# Side-chain swaps in a nanobody designed against a Gluconacetobacter histidine kinase

The site on this Gluconacetobacter histidine kinase posed a problem of mixed chemistry. Its helices present leucines and valines, which favor burial away from water, close to acidic and basic side chains, which are costly to bury without a partner. A binder had to accommodate both on the same surface. All structures and changes in binding described here came from computation, not from experiment.

Target sequence (possibly one domain of the protein): MTDKTESNDAESSAGAHRTRRVLHDVRGLLSPAVLMADKLTTHPDPQVRDAAECILNAVEQAVGRLKDLVPQPEPG

Starting nanobody sequence: DVQLVESGGGLVHPGGSLRLSCAASGRTSSIAGIGWFRQAPGKDREFVAAIRFSVELPYYADSVQGRFTISRDNDKNSVYLQMNSLKPEDTAVYYCAAVLNPARLLRGEKYDYWGRGTQVTVSS

A model of the two together, with the target as the first chain:
């Protein structure tokens, strides 16, 4: 367990880097869907606007939860 | 609960560049995005650019596409508008604004908090 702790610190740094990369990739995969949903927020049909709002809120919450996995903000 | 302060405006010759800053303070964790808007004398306020914080997705008005770039500081308290290839028609007071509802990023009338504005003048 103690040896694993030191290995986990190095792996945690590598794991944080991988997690940040996965977050970047997921945000890139979501971007076209967010773009489409954003356009629909001005649709004349209120049922379409409501659906777009639901999608955007869900994506915001999901990304927020993914960001919670990263130990610190991405370095600039 | 959110305060926004614009800076970086000024006088520049046509073809020049300016970088506007929007510094946010207060309850900034509730912000879903920041947009830039501008108002020239005698005209309606118009959308310039916005950035969604969650996926850092930028949006631009057609009139500025390819010339302006919106970006966000890693500390997440500042948003920038890099304005290149400036034209006299870009002359306006520029406002930054924050939207709390993520579904309202492209609804300029639905932005919740507004800065006081910074003047940009493009003139010989």

Residues are numbered sequentially along each chain, without an antibody numbering scheme. In the starting model, the nanobody's CDR2 loop lay over target V34 and L35, with binder V55, L57 and Y59 packed along this stretch. Binder R52 formed salt bridges with target D38 and E60, and binder S54 made hydrogen bonds to target R27 and E60. CDR3 met target D38, E53, N57 and E60.

Each variant carried one swap in the nanobody and was compared with the reference, meaning the best design up to that point. The starting design was the first reference.

## L105S

The CDR3 swap L105S was predicted to be strongly deleterious. The leucine had only grazed target D38, yet with serine no reliable binding pose emerged. So slight a contact did not explain the loss. The leucine may instead have supported the shape of the loop.

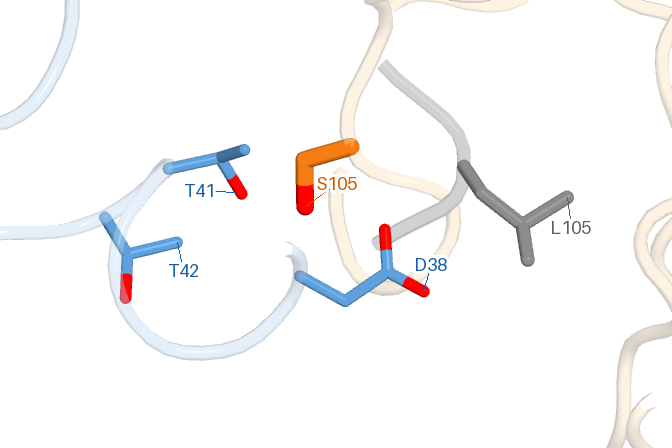
L105S near target D38, T41 and T42, with the variant laid onto the earlier design's pose (old side chain gray, new side chain orange, target residues blue). The close-ups each come from a single predicted structure, whose polar contacts are dashed; the text counts only contacts that most of the models share.

## R104I

Replacing CDR3 residue R104 with isoleucine was predicted to be harmful. The arginine had been at the fringe of target E53, whereas isoleucine made no consistent contact with the target. A hydrocarbon side chain offers nothing to a carboxylate, so the swap probably removed a loose but useful polar attraction.

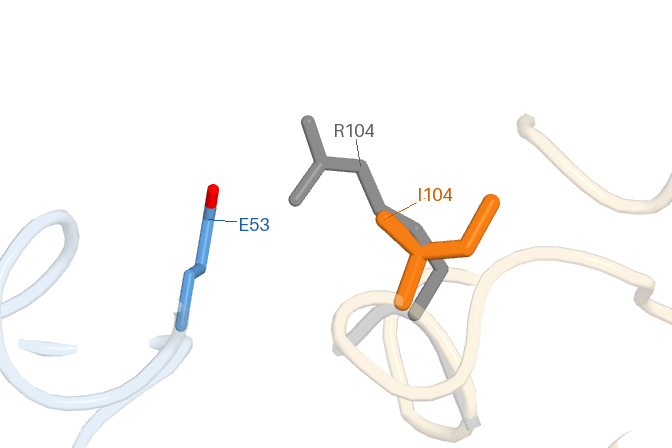
R104I beside target E53.

## A103Q

A103Q, also in CDR3, was predicted to be deleterious. Alanine had rested against target E53, and glutamine kept that contact while adding a hydrogen bond to the E53 backbone. The added bond brought no net benefit, perhaps because a long polar side chain paid more to shed water and hold still than it recovered.

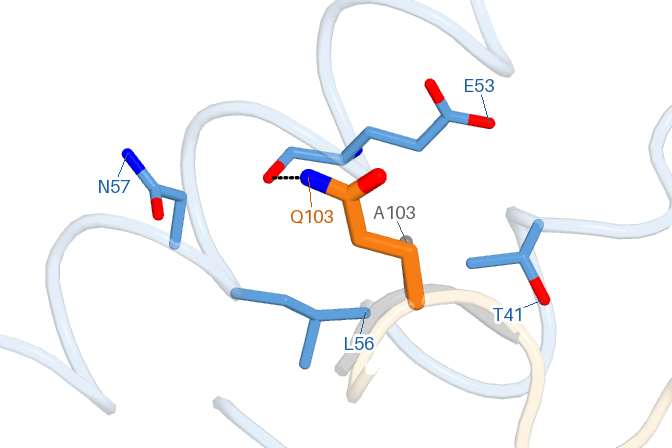
A103Q with target T41, E53, L56 and N57.

## E56D

Shortening CDR2 residue E56 to aspartate was predicted to be neutral. Glutamate had scarcely reached target R27, while aspartate formed a salt bridge with it. Ion pairs that stay exposed to water often contribute little, which may have been the case here. The swap was not carried forward.

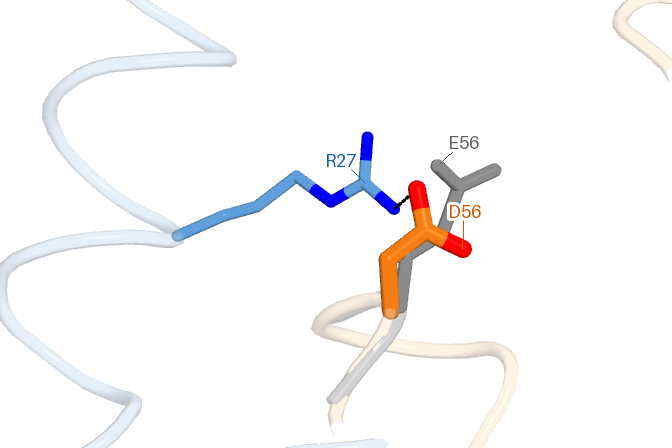
E56D beside target R27.

## V55N

At CDR2 position 55, the swap V55N was predicted to be harmful. Valine had packed against target R27 and V34, but asparagine retained only a marginal contact with V34. Binder R52 also lost its salt bridge with target E60. The polar amide seemed a poor match for this largely apolar surface, and the disturbance extended to another part of the loop.

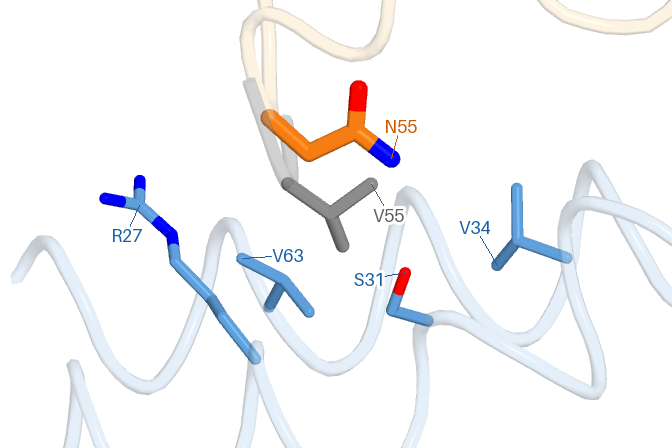
V55N with target R27, S31, V34 and V63.

## R52T

R52T in CDR2 was predicted to be severely deleterious. The arginine had lain against target V34 and paired its positive charge with D38 and E60. With threonine, the complex could not be modelled with confidence. A short, uncharged side chain presumably could neither span the acidic residues nor offset their charge.

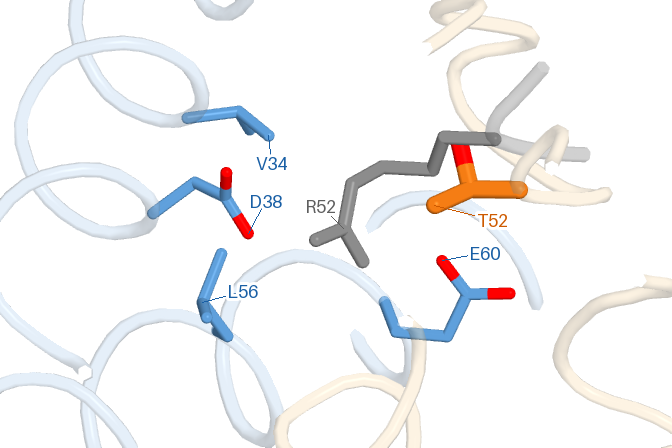
R52T with target V34, D38, L56 and E60.

## L105Y

Tyrosine in place of CDR3 residue L105 was predicted to be very harmful. Leucine's light touch on target D38 again gave little warning, and the variant had no dependable pose. Since a small residue and a large aromatic one both fared badly, the position may have required leucine's particular shape or apolar character, although the contacts could not establish this.

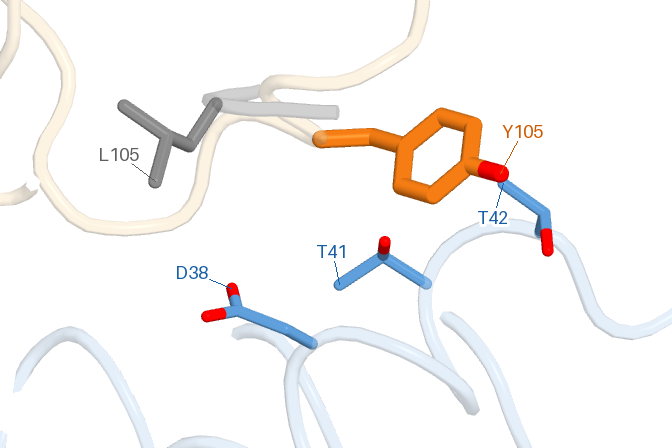
L105Y near target D38, T41 and T42, with the variant laid onto the earlier design's pose.

## L57I

The CDR2 swap L57I was predicted to be harmless, though it offered no gain. Isoleucine preserved leucine's packing against target V34 and L35 and also reached S31. The two isomers are alike in size and hydrophobicity, and apparently covered this patch about equally well. The reference kept L57.

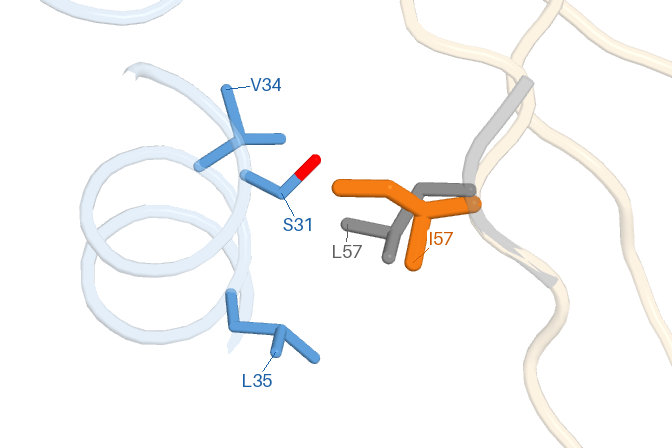
L57I with target S31, V34 and L35.

## V55S

For V55S in CDR2, the predicted effect was strongly deleterious. Valine had been seated against target R27 and V34, whereas the serine variant yielded no trustworthy pose. Serine is both smaller and more polar, so it probably withdrew apolar surface that had helped to position the loop.

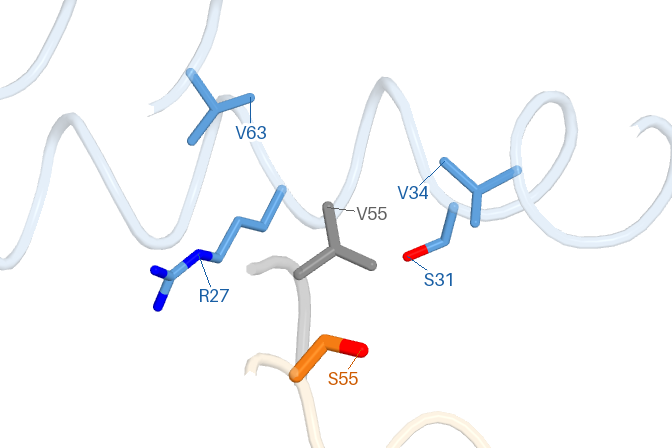
V55S with target R27, S31, V34 and V63.

## V55E

Introducing a negative charge into CDR2 with V55E was predicted to be highly harmful. In place of valine's contacts with target R27 and V34, there was no confidently modelled interface. Glutamate might in principle have paired with R27, but it would also have brought a carboxylate close to target valines and the acidic E60. Those costs plausibly outweighed any attraction.

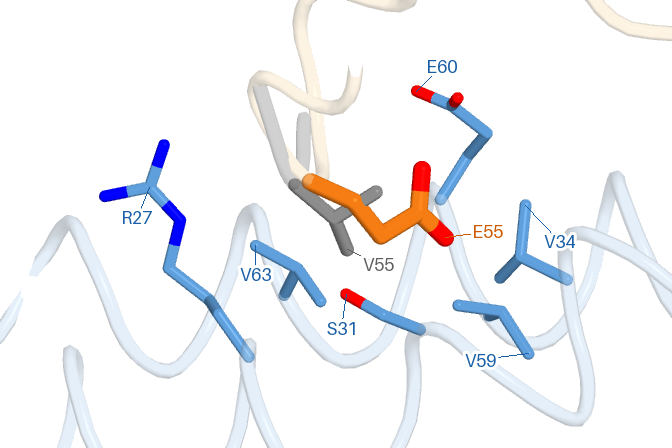
V55E with target R27, S31, V34, V59, E60 and V63, with the variant laid onto the earlier design's pose.

## Y59S

The CDR2 swap Y59S was predicted to be deleterious. Tyrosine had packed against target L35 and D38 and made a hydrogen bond to D38, while serine only brushed L35. Ring packing and the hydrogen bond disappeared together, so this variant alone could not show which had mattered more.

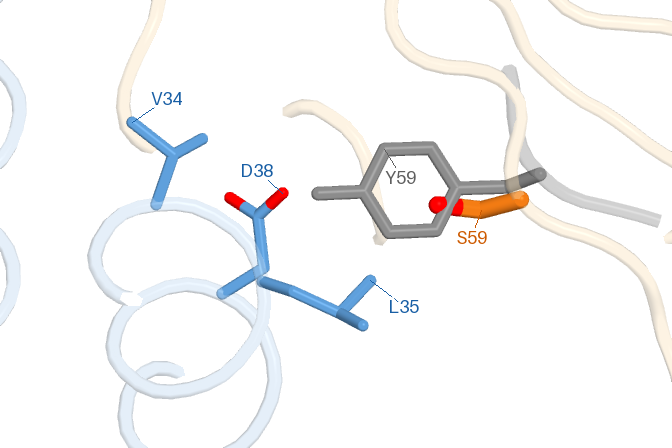
Y59S with target V34, L35 and D38.

## V55F

V55F in CDR2 was predicted to be beneficial. Phenylalanine kept valine's contacts with target R27 and V34 and extended to L30, S31, V59 and V63. In CDR3, binder R104 now packed against target E53, and binder R107 formed a salt bridge with the same residue.

The ring appeared to fill a hydrophobic patch that valine had only partly covered, which also fitted the poor showing of asparagine, serine and glutamate here. The accompanying CDR3 contacts may have contributed as well. This variant became the reference.

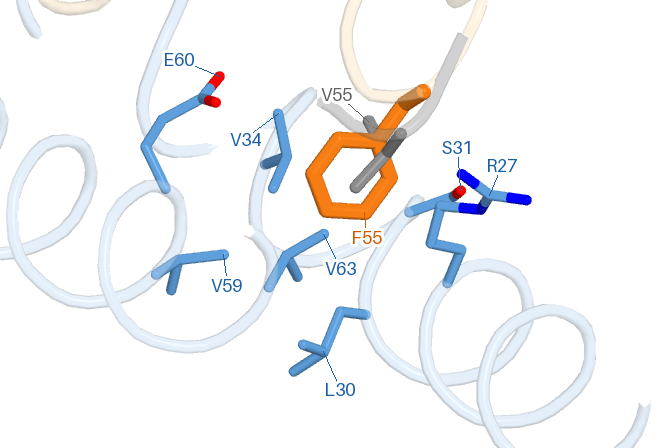
V55F with target R27, L30, S31, V34, V59, E60 and V63.

## L106K

On the V55F background, the CDR3 swap L106K was predicted to be harmful. Both leucine and lysine packed against target D38, but lysine formed no salt bridge with it. An opposite charge nearby was therefore not enough. The lysine may have lost some of its hydration without finding a partner, with target K39 also close by.

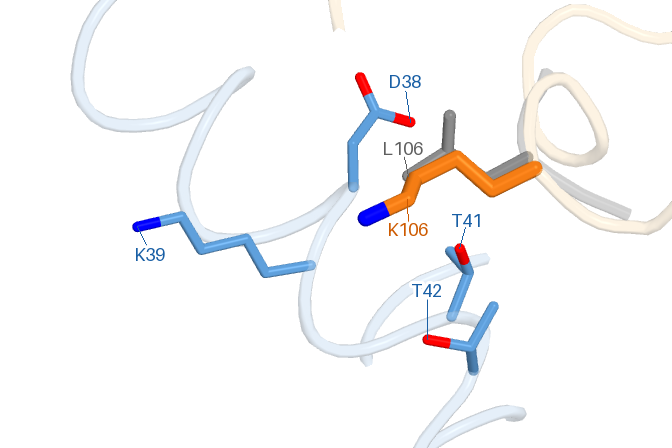
L106K with target D38, K39, T41 and T42.

## L106I

Isoleucine at the same CDR3 position, L106I, was predicted to be deleterious. It maintained the contact with target D38, and binder R107 gained one with target T42, but binder F55 no longer packed against target S31. Branching close to the backbone may have shifted the fit slightly. Together with the lysine result, this suggested that leucine's shape mattered in addition to its hydrophobicity.

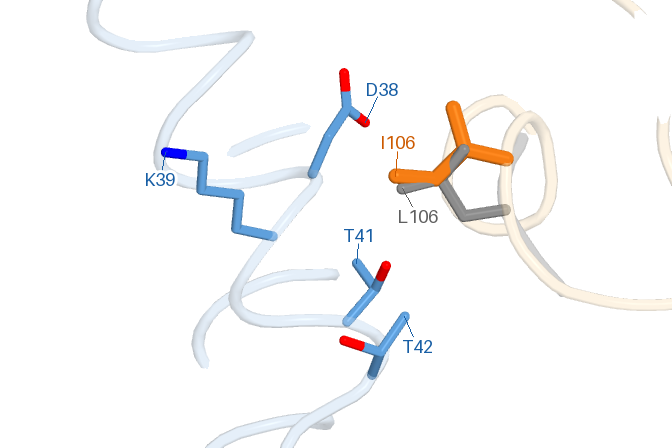
L106I with target D38, K39, T41 and T42.

## Y59F

The CDR2 swap Y59F was predicted to be strongly beneficial. In the reference carrying F55, Y59 no longer held any stable contact with the target, although it had done so in the starting design. Phenylalanine packed against target L35, D38 and K39.

Removing the hydroxyl probably let the ring settle against L35 and the hydrocarbon portions of the charged side chains, with no polar group to satisfy. Read alongside Y59S, the result pointed to the ring as the useful part of the residue. The design with V55F and Y59F became the reference.

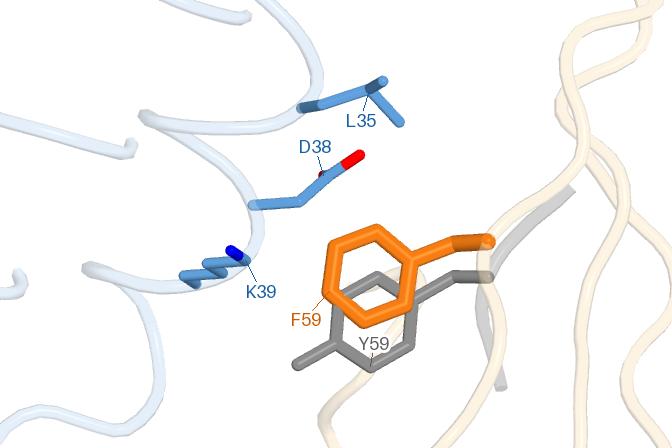
Y59F with target L35, D38 and K39.

## R52Q

Exchanging CDR2 residue R52 for glutamine was predicted to be very harmful. Arginine's packing against target V34 and its salt bridges with D38 and E60 dwindled to glancing contacts. Glutamine is polar and fairly long, but it lacks the charge and full reach that this acidic spot seemed to require.

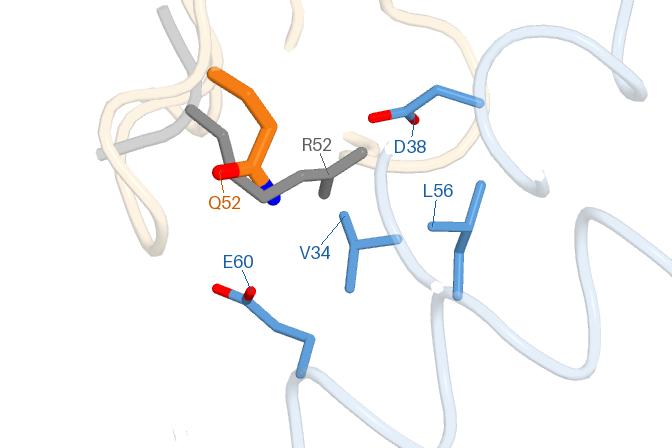
R52Q with target V34, D38, L56 and E60.

## R104Q

In CDR3, R104Q was predicted to be neutral. In the reference, R104 formed a salt bridge with target E53, and glutamine replaced it with a hydrogen bond. Given the earlier loss with isoleucine, albeit on a different background, a polar partner for E53 seemed to matter more than a formal charge. The reference retained R104.

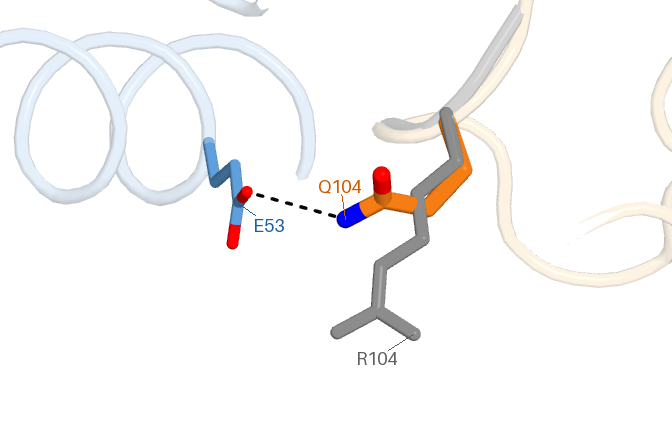
R104Q beside target E53.

## L57A

Trimming CDR2 residue L57 to alanine was predicted to be markedly deleterious. Leucine had covered target S31, V34 and L35, whereas alanine made only faint contact with S31 and L35. Binder R52 also lost its packing against V34, and a new contact between binder R107 and target T41 did not compensate. Because isoleucine had been tolerated, the likely requirement was hydrophobic bulk.

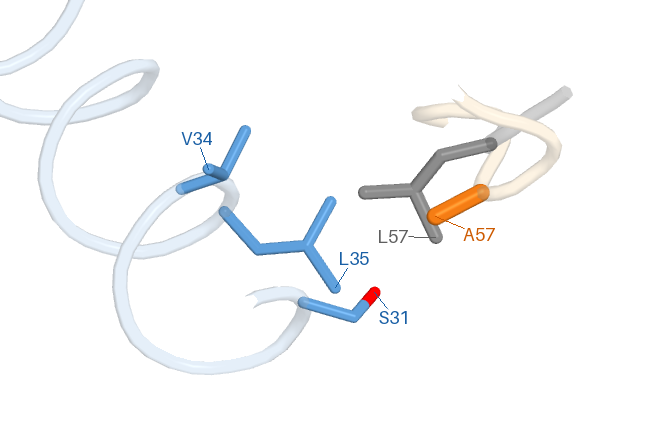
L57A with target S31, V34 and L35.

## R52N

The CDR2 swap R52N was predicted to be severely harmful. Asparagine made a hydrogen bond to target E60 but did not reproduce arginine's salt bridges or its packing against V34. Binder F59 also lost contact with target K39. As with threonine and glutamine, a shorter, uncharged side chain appeared unable to link D38 and E60.

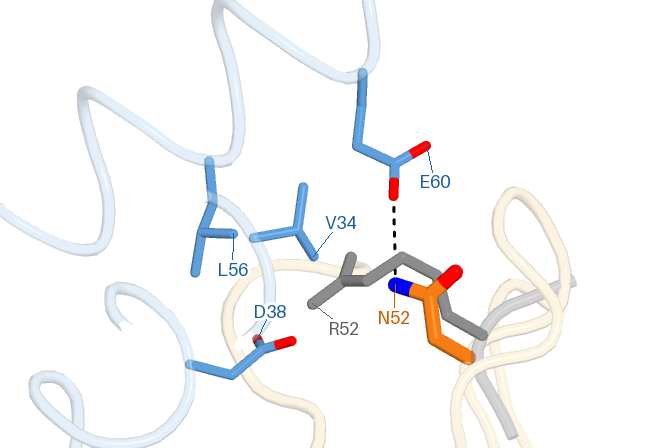
R52N with target V34, D38, L56 and E60.

## The resulting design

The best design carried V55F and Y59F, both in CDR2. It was predicted to bind far better than the starting nanobody, and its interface was modelled with confidence.

Final nanobody sequence: DVQLVESGGGLVHPGGSLRLSCAASGRTSSIAGIGWFRQAPGKDREFVAAIRFSFELPFYADSVQGRFTISRDNDKNSVYLQMNSLKPEDTAVYYCAAVLNPARLLRGEKYDYWGRGTQVTVSS

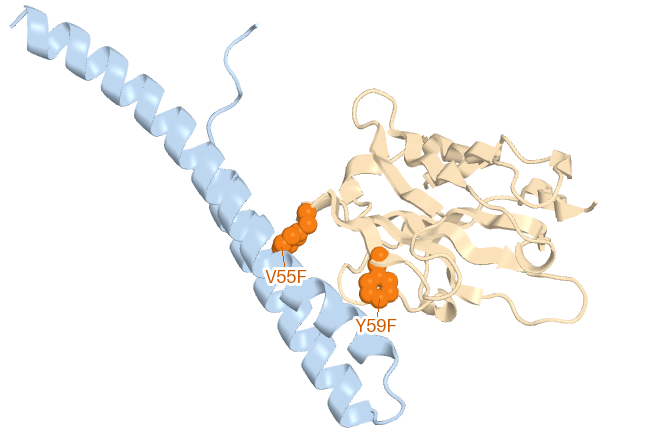
The whole final complex, with the target in pale blue, the binder in pale orange and the side chains changed by V55F and Y59F as orange spheres.

## What the predictions favored at this site

The predictions favored a row of large apolar side chains in CDR2. Binder F55 covered target R27, L30, V34, V59 and V63. Leucine or isoleucine at binder position 57 covered target S31, V34 and L35, and binder F59 lay against target L35, D38 and K39. Beside this row, arginine was favored at binder position 52, where it rested on target V34 and bridged D38 and E60. Binder S54 kept its hydrogen bonds to target R27 and E60, but was not varied.

In CDR3, the predictions favored alanine over glutamine at position 103, a polar partner for target E53 at 104 (arginine or glutamine), and leucine at 105 and 106. Binder R107 also paired with target E53, though it sat near the like charge of target R49 and was not tested.

The changes to avoid were polar or charged residues at binder position 55, small residues at 57 or 59, loss of the arginine at 52, and replacement of the CDR3 leucines, even where their direct contacts looked minor. A new hydrogen bond or salt bridge did not by itself improve predicted binding. The gains came from fuller apolar packing with the existing charge pairs left intact.